# Editing a minibinder against an Arm DNA-binding domain-containing protein from Ruegeria

Target sequence: MFKLAKRAVEGLSIEAKEYLVWDRDMRGFGLRLYPSNKKTYPVQYRAGRRTRRITIGQHGVLTVEEARTQAKQPLGDVARVGPFR

Starting binder: SEELKEQAIDDIDEAFDQIFDIDYEADINEVIAISEVFDILMEIQDLENLKDIKKGMKKLLKSFKPDTKVLRKVAKVLKKLYKKILKKLKQQ

In silico complex, binder last:
Amino acid sequence: MFKLAKRAVEGLSIEAKEYLVWDRDMRGFGLRLYPSNKKTYPVQYRAGRRTRRITIGQHGVLTVEEARTQAKQPLGDVARVGPFR
Amino acid sequence: SEELKEQAIDDIDEAFDQIFDIDYEADINEVIAISEVFDILMEIQDLENLKDIKKGMKKLLKSFKPDTKVLRKVAKVLKKLYKKILKKLKQQ
Repeated sequence: MFKLAKRAVEGLSIEAKEYLVWDRDMRGFGLRLYPSNKKTYPVQYRAGRRTRRITIGQHGVLTVEEARTQAKQPLGDVARVGPFR
Repeated sequence: SEELKEQAIDDIDEAFDQIFDIDYEADINEVIAISEVFDILMEIQDLENLKDIKKGMKKLLKSFKPDTKVLRKVAKVLKKLYKKILKKLKQQ
């Protein structure tokens, strides 16, 4: 079980296969680790009757907290009825 | 038939939720195995028809090796999903 904070993100092991780790606190926000040590921030969410996954950006260009803040946009948009309700 | 496919996609989304809950219990080796399940389910939901979705689920079940208690929970979710998809395919 992971809280994605800077130490956790930078401390995860490189493995032979790429893999996903999901944030404990923001459901659908995660980290994909590549064998090259590349790290990207996916967001997975339901849009209508379909699960979608997008990549927010790459760790190192974004901090984990910047990526978390940006993840709020797609996760919030799916849940919102309208901007001023 | 298109409605039944849409219902199967709802079933896949429900399975995502259940597998998310299991993933929070997982250790690193289990997380790696579950990551492959997440990716394969994303591919399966994009298939054109129920028959292809069913074939994809059967292949996933055959290849998934549930060798821990946590992974057996994931396998149980996948088996239930497959049965729901089979039922919908028979109604088509």

All structures and changes in binding described here are computed predictions, and none has been confirmed by measurement.

## Round 1: E14D

Binder Glu14, on helix 1, has no steady contact with the target. With E14D, the binder is predicted to rank above the starting design. Asp14 forms a salt bridge with target Arg46, probably because the shorter side chain holds its charge in a better place. The edited design becomes the parent sequence, on which further edits are made.

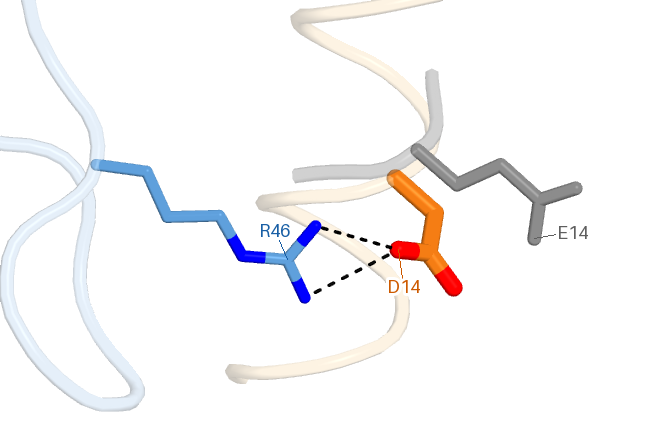
E14D beside target Arg46, with the old side chain in gray, the new one in orange and the target in blue. These views use one predicted model apiece and draw its polar contacts as dashes; the text goes by what most predictions agree on, which may be fewer bonds.

## Round 2: D13S

Binder Asp13, on helix 1, forms a salt bridge with target Arg46 and hydrogen bonds with Arg50 and Thr51. In the prediction, D13S helps binding. Ser13 gives up the salt bridge but still touches Arg46, and it hydrogen-bonds to Thr51 and the Arg49 backbone. A small hydroxyl may suit this spot, since neighboring binder acids already pair with Arg46. D13S joins the parent sequence.

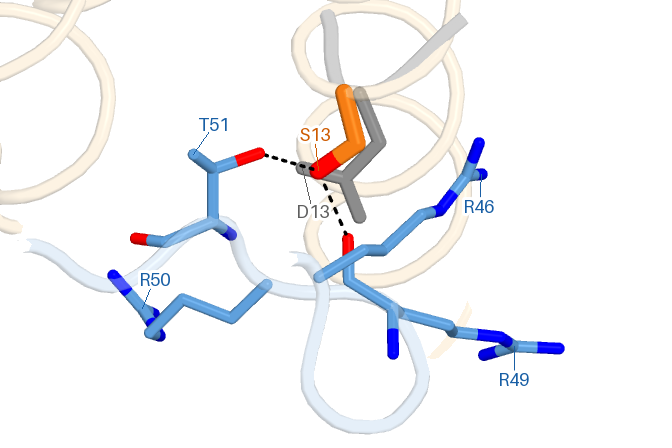
D13S among target Arg46, Arg49, Arg50 and Thr51.

## Round 3: D39N

On helix 2, binder Asp39 makes salt bridges to target Arg32 and Arg53 but lies near the like-charged Glu18. The computed effect of D39N is negligible. Asn39 has just a hydrogen bond to Arg53, so lost attraction and relieved repulsion may roughly cancel. The edit is not kept.

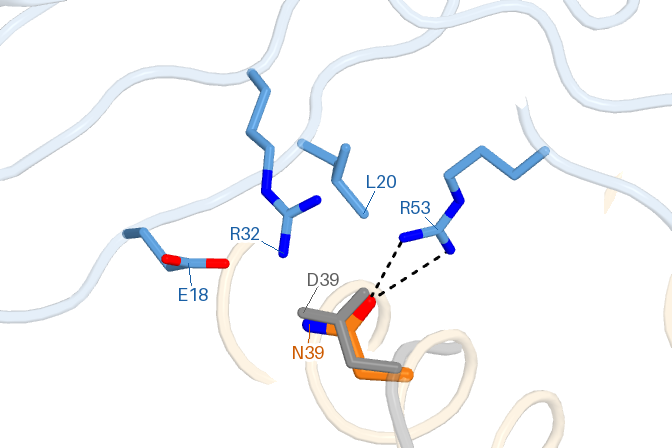
D39N with target Glu18, Arg32 and Arg53.

## Round 4: E3K

Binder Glu3, at the start of helix 1, forms a salt bridge with target Arg49. With E3K, the binder is expected to hold the target about as firmly. Lys3 finds no steady partner, which suggests that the original pairing contributes little. The parent sequence keeps Glu3.

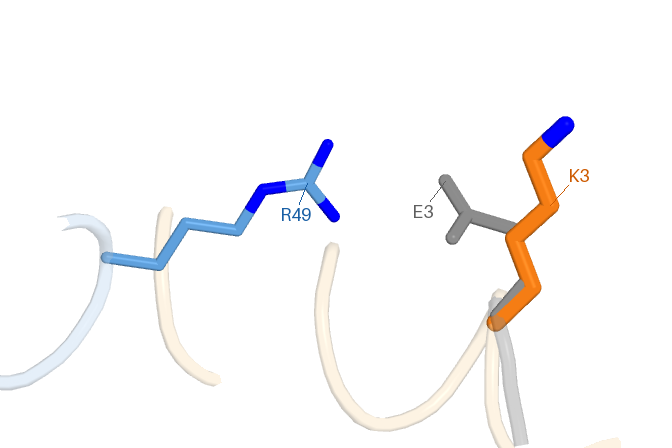
E3K near target Arg49.

## Round 5: D46W

Binder Asp46, on helix 2, pairs with the charge of target Arg50. Placed in the parent sequence, D46W seems inconsequential for predicted binding. Trp46 rests against the same arginine, perhaps replacing the salt bridge with surface contact of similar worth. The edit is set aside.

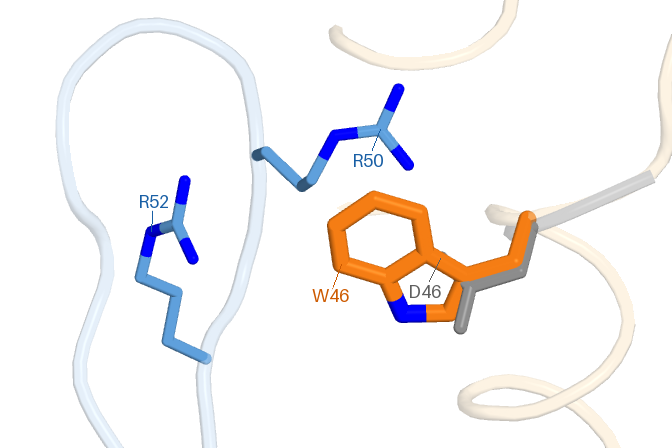
D46W with target Arg50 and Arg52.

## Round 6: S35M

Binder Ser35, on helix 2, sits against target strand residues Tyr19 and Leu20 and hydrogen-bonds to the Leu20 backbone. With S35M, the binder is predicted to rank far below the parent sequence. Met35 touches target Glu18 as well but cannot make that bond, and binder Phe38 loses contact with target Trp22. The longer side chain probably wedges the helix away from the strand. Ser35 stays.

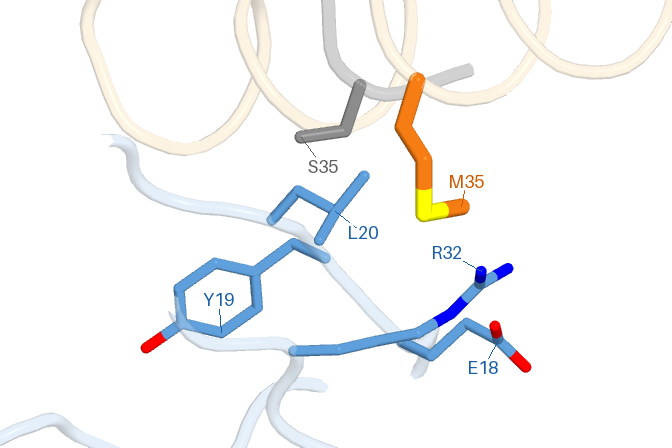
S35M against target Glu18, Tyr19 and Leu20.

## Round 7: E6I and I28V

Binder Glu6, on helix 1, touches target Arg49, while binder Ile28, on helix 2, touches target Phe2 and Tyr19. Together, E6I and I28V seem not to matter for modelled binding. Ile6 still meets Arg49, whereas the shorter Val28 has no steady contact. Those lost contacts may be minor, unless the edits offset each other. Neither is kept.

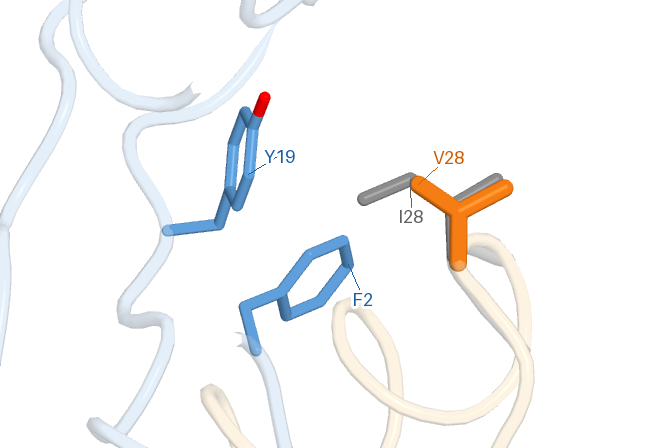
I28V near target Phe2 and Tyr19.

## Round 8: Q7E and S35T

Binder Gln7, on helix 1, only grazes target Arg49, and binder Ser35 bonds to the backbone of target Leu20. Q7E with S35T has no appreciable predicted effect. Glu7 remains marginal, and Thr35 preserves the hydrogen bond. Set beside S35M, this suggests that position 35 suits a small side chain with a hydroxyl. The parent sequence is unchanged.

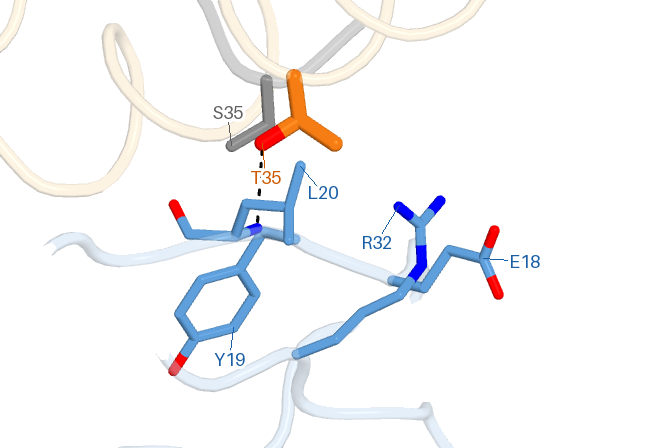
S35T beside target Tyr19 and Leu20.

## Round 9: F20A and D39Q

Binder Phe20, on helix 1, lies against target Trp22, Arg27 and Gly28, and binder Asp39 bridges target Arg32 and Arg53. With F20A and D39Q, the binder is expected to hold the target less firmly. Ala20 merely brushes Arg27, and Gln39 scarcely reaches its two arginines. Lost packing, lost salt bridges or both could be responsible. Both edits are dropped.

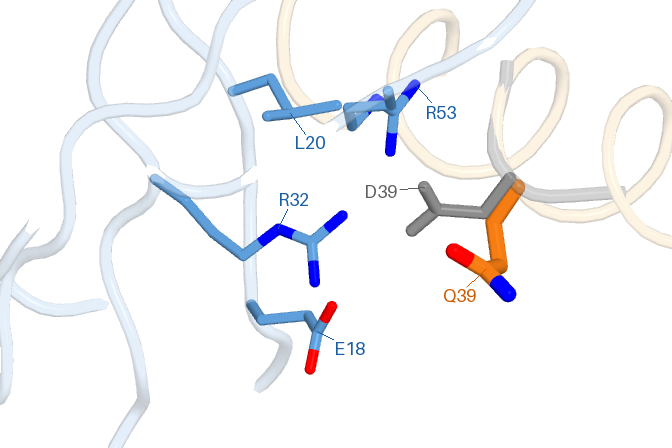
D39Q with target Glu18, Arg32 and Arg53.

## Round 10: D23N

The binder's Asp23, on helix 1, makes only glancing contact with target Met1 and Trp22. In the model, D23N appears to make no real difference to binding. Asn23 hardly reaches Trp22, so there is probably little interaction to gain or lose in this design. The edit is not carried forward.

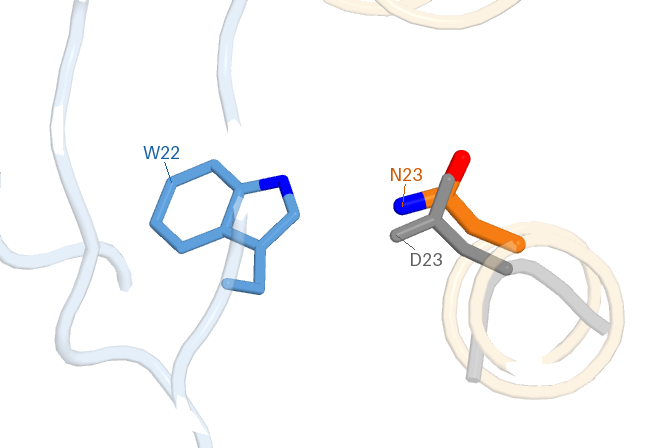
D23N near target Trp22.

## Round 11: Y24F

Binder Tyr24, on helix 1, hydrogen-bonds to the backbone of the target's Asp23 and touches target Arg24. With Y24F, the binder is predicted to rank alongside the parent sequence. Phe24 loses the bond but lies against target Trp22, Asp23 and Arg24, so the ring alone seems sufficient. Tyr24 is retained.

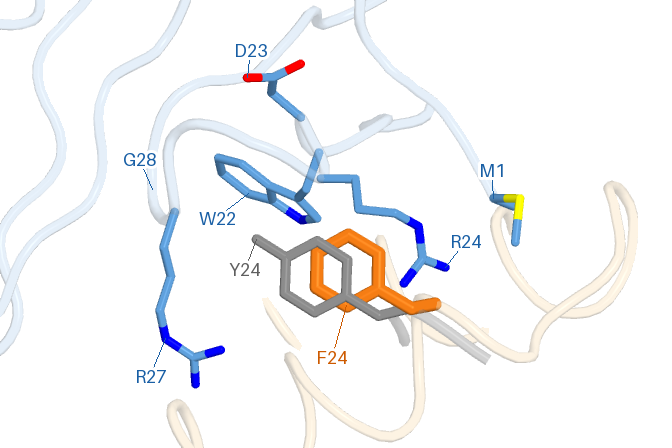
Y24F with target Trp22, Asp23 and Arg24.

## Round 12: S13L and F20Y

Binder Ser13 hydrogen-bonds to target Arg49 and Thr51, and binder Phe20 contacts target Trp22, Arg27 and Gly28. S13L with F20Y is predicted to hurt binding severely. Leu13 presses against target Arg46 and Arg49 through Thr51 without serine's hydrogen bonds, and binder Asp10 shifts its salt bridge from Arg46 to Arg49. Tyr20 still meets Trp22 and bonds to the Gly28 backbone. Crowding at position 13 is a plausible cause, but neither edit is tested alone. Both are discarded.

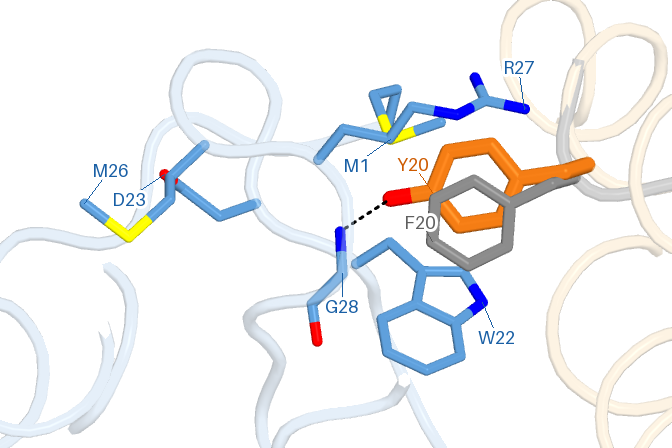
F20Y among target Met1, Trp22, Arg27 and Gly28.

## Round 13: I9V

Binder Ile9, on helix 1, leans on target Arg50. The computed outcome of I9V is neutral. Val9 reaches the same residue, suggesting that isoleucine's extra carbon adds little. The parent sequence keeps Ile9.

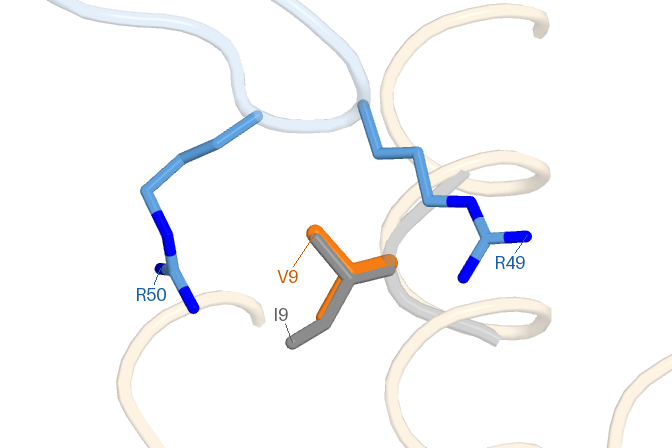
I9V beside target Arg49 and Arg50.

## Round 14: F20L

The ring of binder Phe20 meets target Trp22, Arg27 and Gly28. With F20L, the modelled binder holds the target about as firmly. Leu20 loses Gly28 but keeps the other two partners, so an aromatic ring appears unnecessary here. The edit is not adopted.

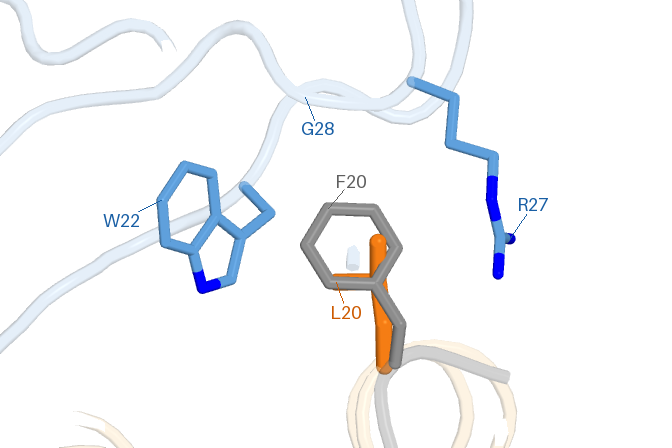
F20L with target Trp22, Arg27 and Gly28.

## Round 15: F20Q

F20Q puts a polar amide where binder Phe20 covers that same target patch. It seems inconsequential for predicted binding. Like leucine, Gln20 lies against target Trp22 and Arg27, so reaching them may matter more than being hydrophobic. Phe20 stays.

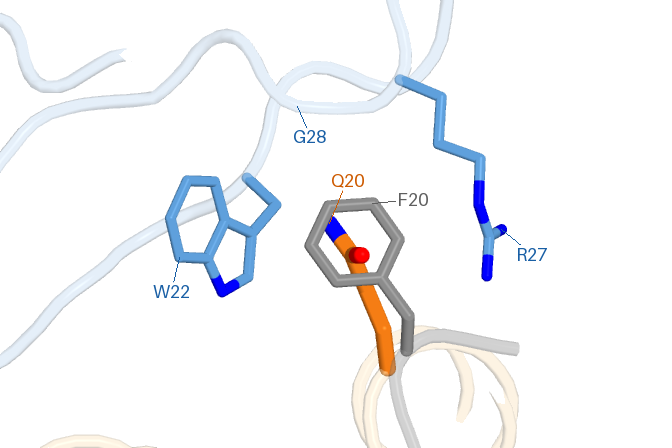
F20Q with target Trp22, Arg27 and Gly28.

## Round 16: F38E and Q91K

Binder Phe38, on helix 2, rests on target Trp22, while binder Gln91, on helix 4, has no steady target contact. With F38E and Q91K, the binder is predicted to rank above the parent sequence. Glu38 hydrogen-bonds to Trp22, presumably through the indole NH, and binder Phe20 and Asp23 gain contacts with target Met1. Lys91 remains off the interface, which makes F38E the likelier cause, although the edits are not separated. Both join the parent sequence.

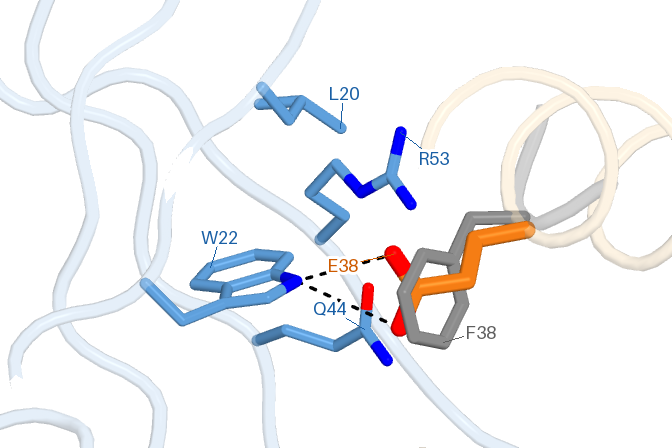
F38E among target Leu20, Trp22, Gln44 and Arg53.

## Round 17: F16I

Binder Phe16, on helix 1, lies against target Thr51. In the prediction, F16I hurts binding. Ile16 still touches Thr51, so its own contacts do not explain the result. Binder Asp17 loses its bond to target Arg27, and binder Phe20 loses target Gly28 and Gln44, hinting that the branched side chain alters how the helix sits. Phe16 is retained.

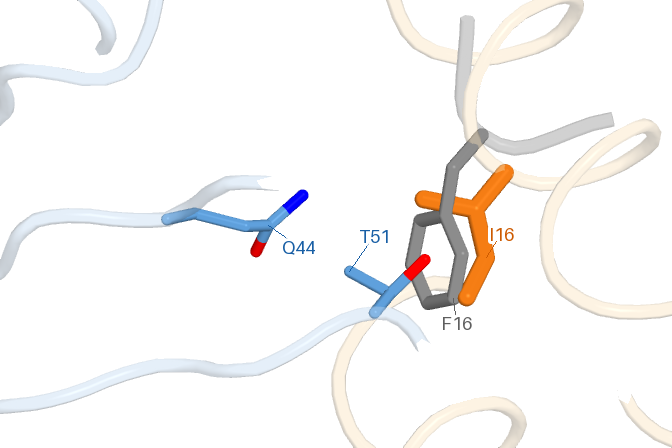
F16I beside target Gln44 and Thr51.

## Round 18: D17Y

Binder Asp17, on helix 1, forms a salt bridge with target Arg46, and its backbone bonds to target Arg27. The computed effect of D17Y is unfavorable. Tyr17 keeps the backbone bond and touches Arg46 but cannot pair with its charge, which probably accounts for part of the loss. Binder Phe20 and Asp23 also lose contacts with target Met1. The edit is dropped.

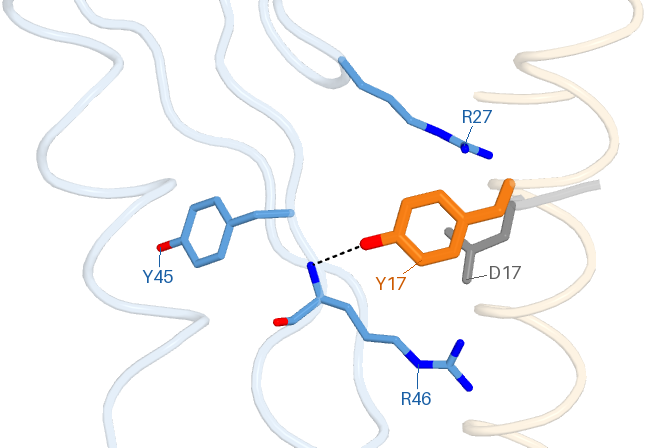
D17Y with target Arg27 and Arg46.

## The design with E14D, D13S, F38E and Q91K

The best design comes from round 16 and carries these four edits. It is predicted to bind far better than the starting design, and its interface is modelled with confidence.

Final sequence: SEELKEQAIDDISDAFDQIFDIDYEADINEVIAISEVEDILMEIQDLENLKDIKKGMKKLLKSFKPDTKVLRKVAKVLKKLYKKILKKLKKQ

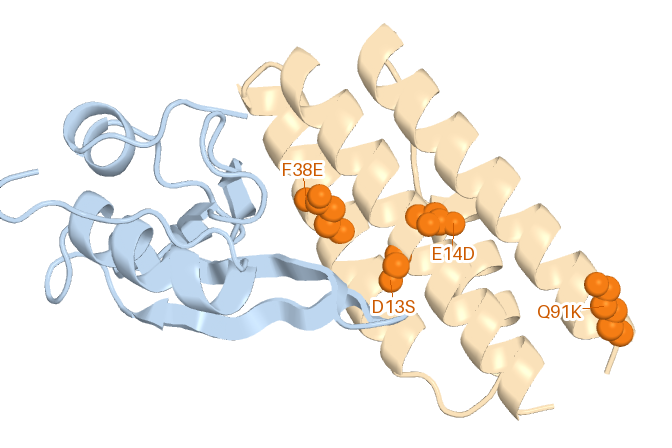
The final complex, with the target in pale blue, the binder in pale orange and the side chains changed from the start as orange spheres.

## What this target wants from a binder

The predictions favor an acidic face on helices 1 and 2, set against the target's many arginines. On helix 1, binder Asp10, Asp14 and Asp17 gather around target Arg46, while a small serine at 13 bonds to target Arg49 and Thr51. Position 16 favors phenylalanine over isoleucine. Position 20 accepts phenylalanine, leucine or glutamine, all long enough to reach target Trp22.

On helix 2, the models favor serine or threonine at 35, bonded to the backbone of target Leu20. Glutamate at 38, tested only with Q91K, offers target Trp22 a hydrogen bond. Binder Asp39 pairs with target Arg32 and Arg53, though asparagine does about as well. Binder positions 3, 6, 7, 9, 23, 24, 28 and 46 tolerate the substitutions tried.

The predictions argue most clearly against a long side chain such as methionine at 35, and also against isoleucine at 16 and tyrosine in place of the acid at 17. S13L with F20Y, and F20A with D39Q, are disfavored as pairs, with each edit's share unresolved.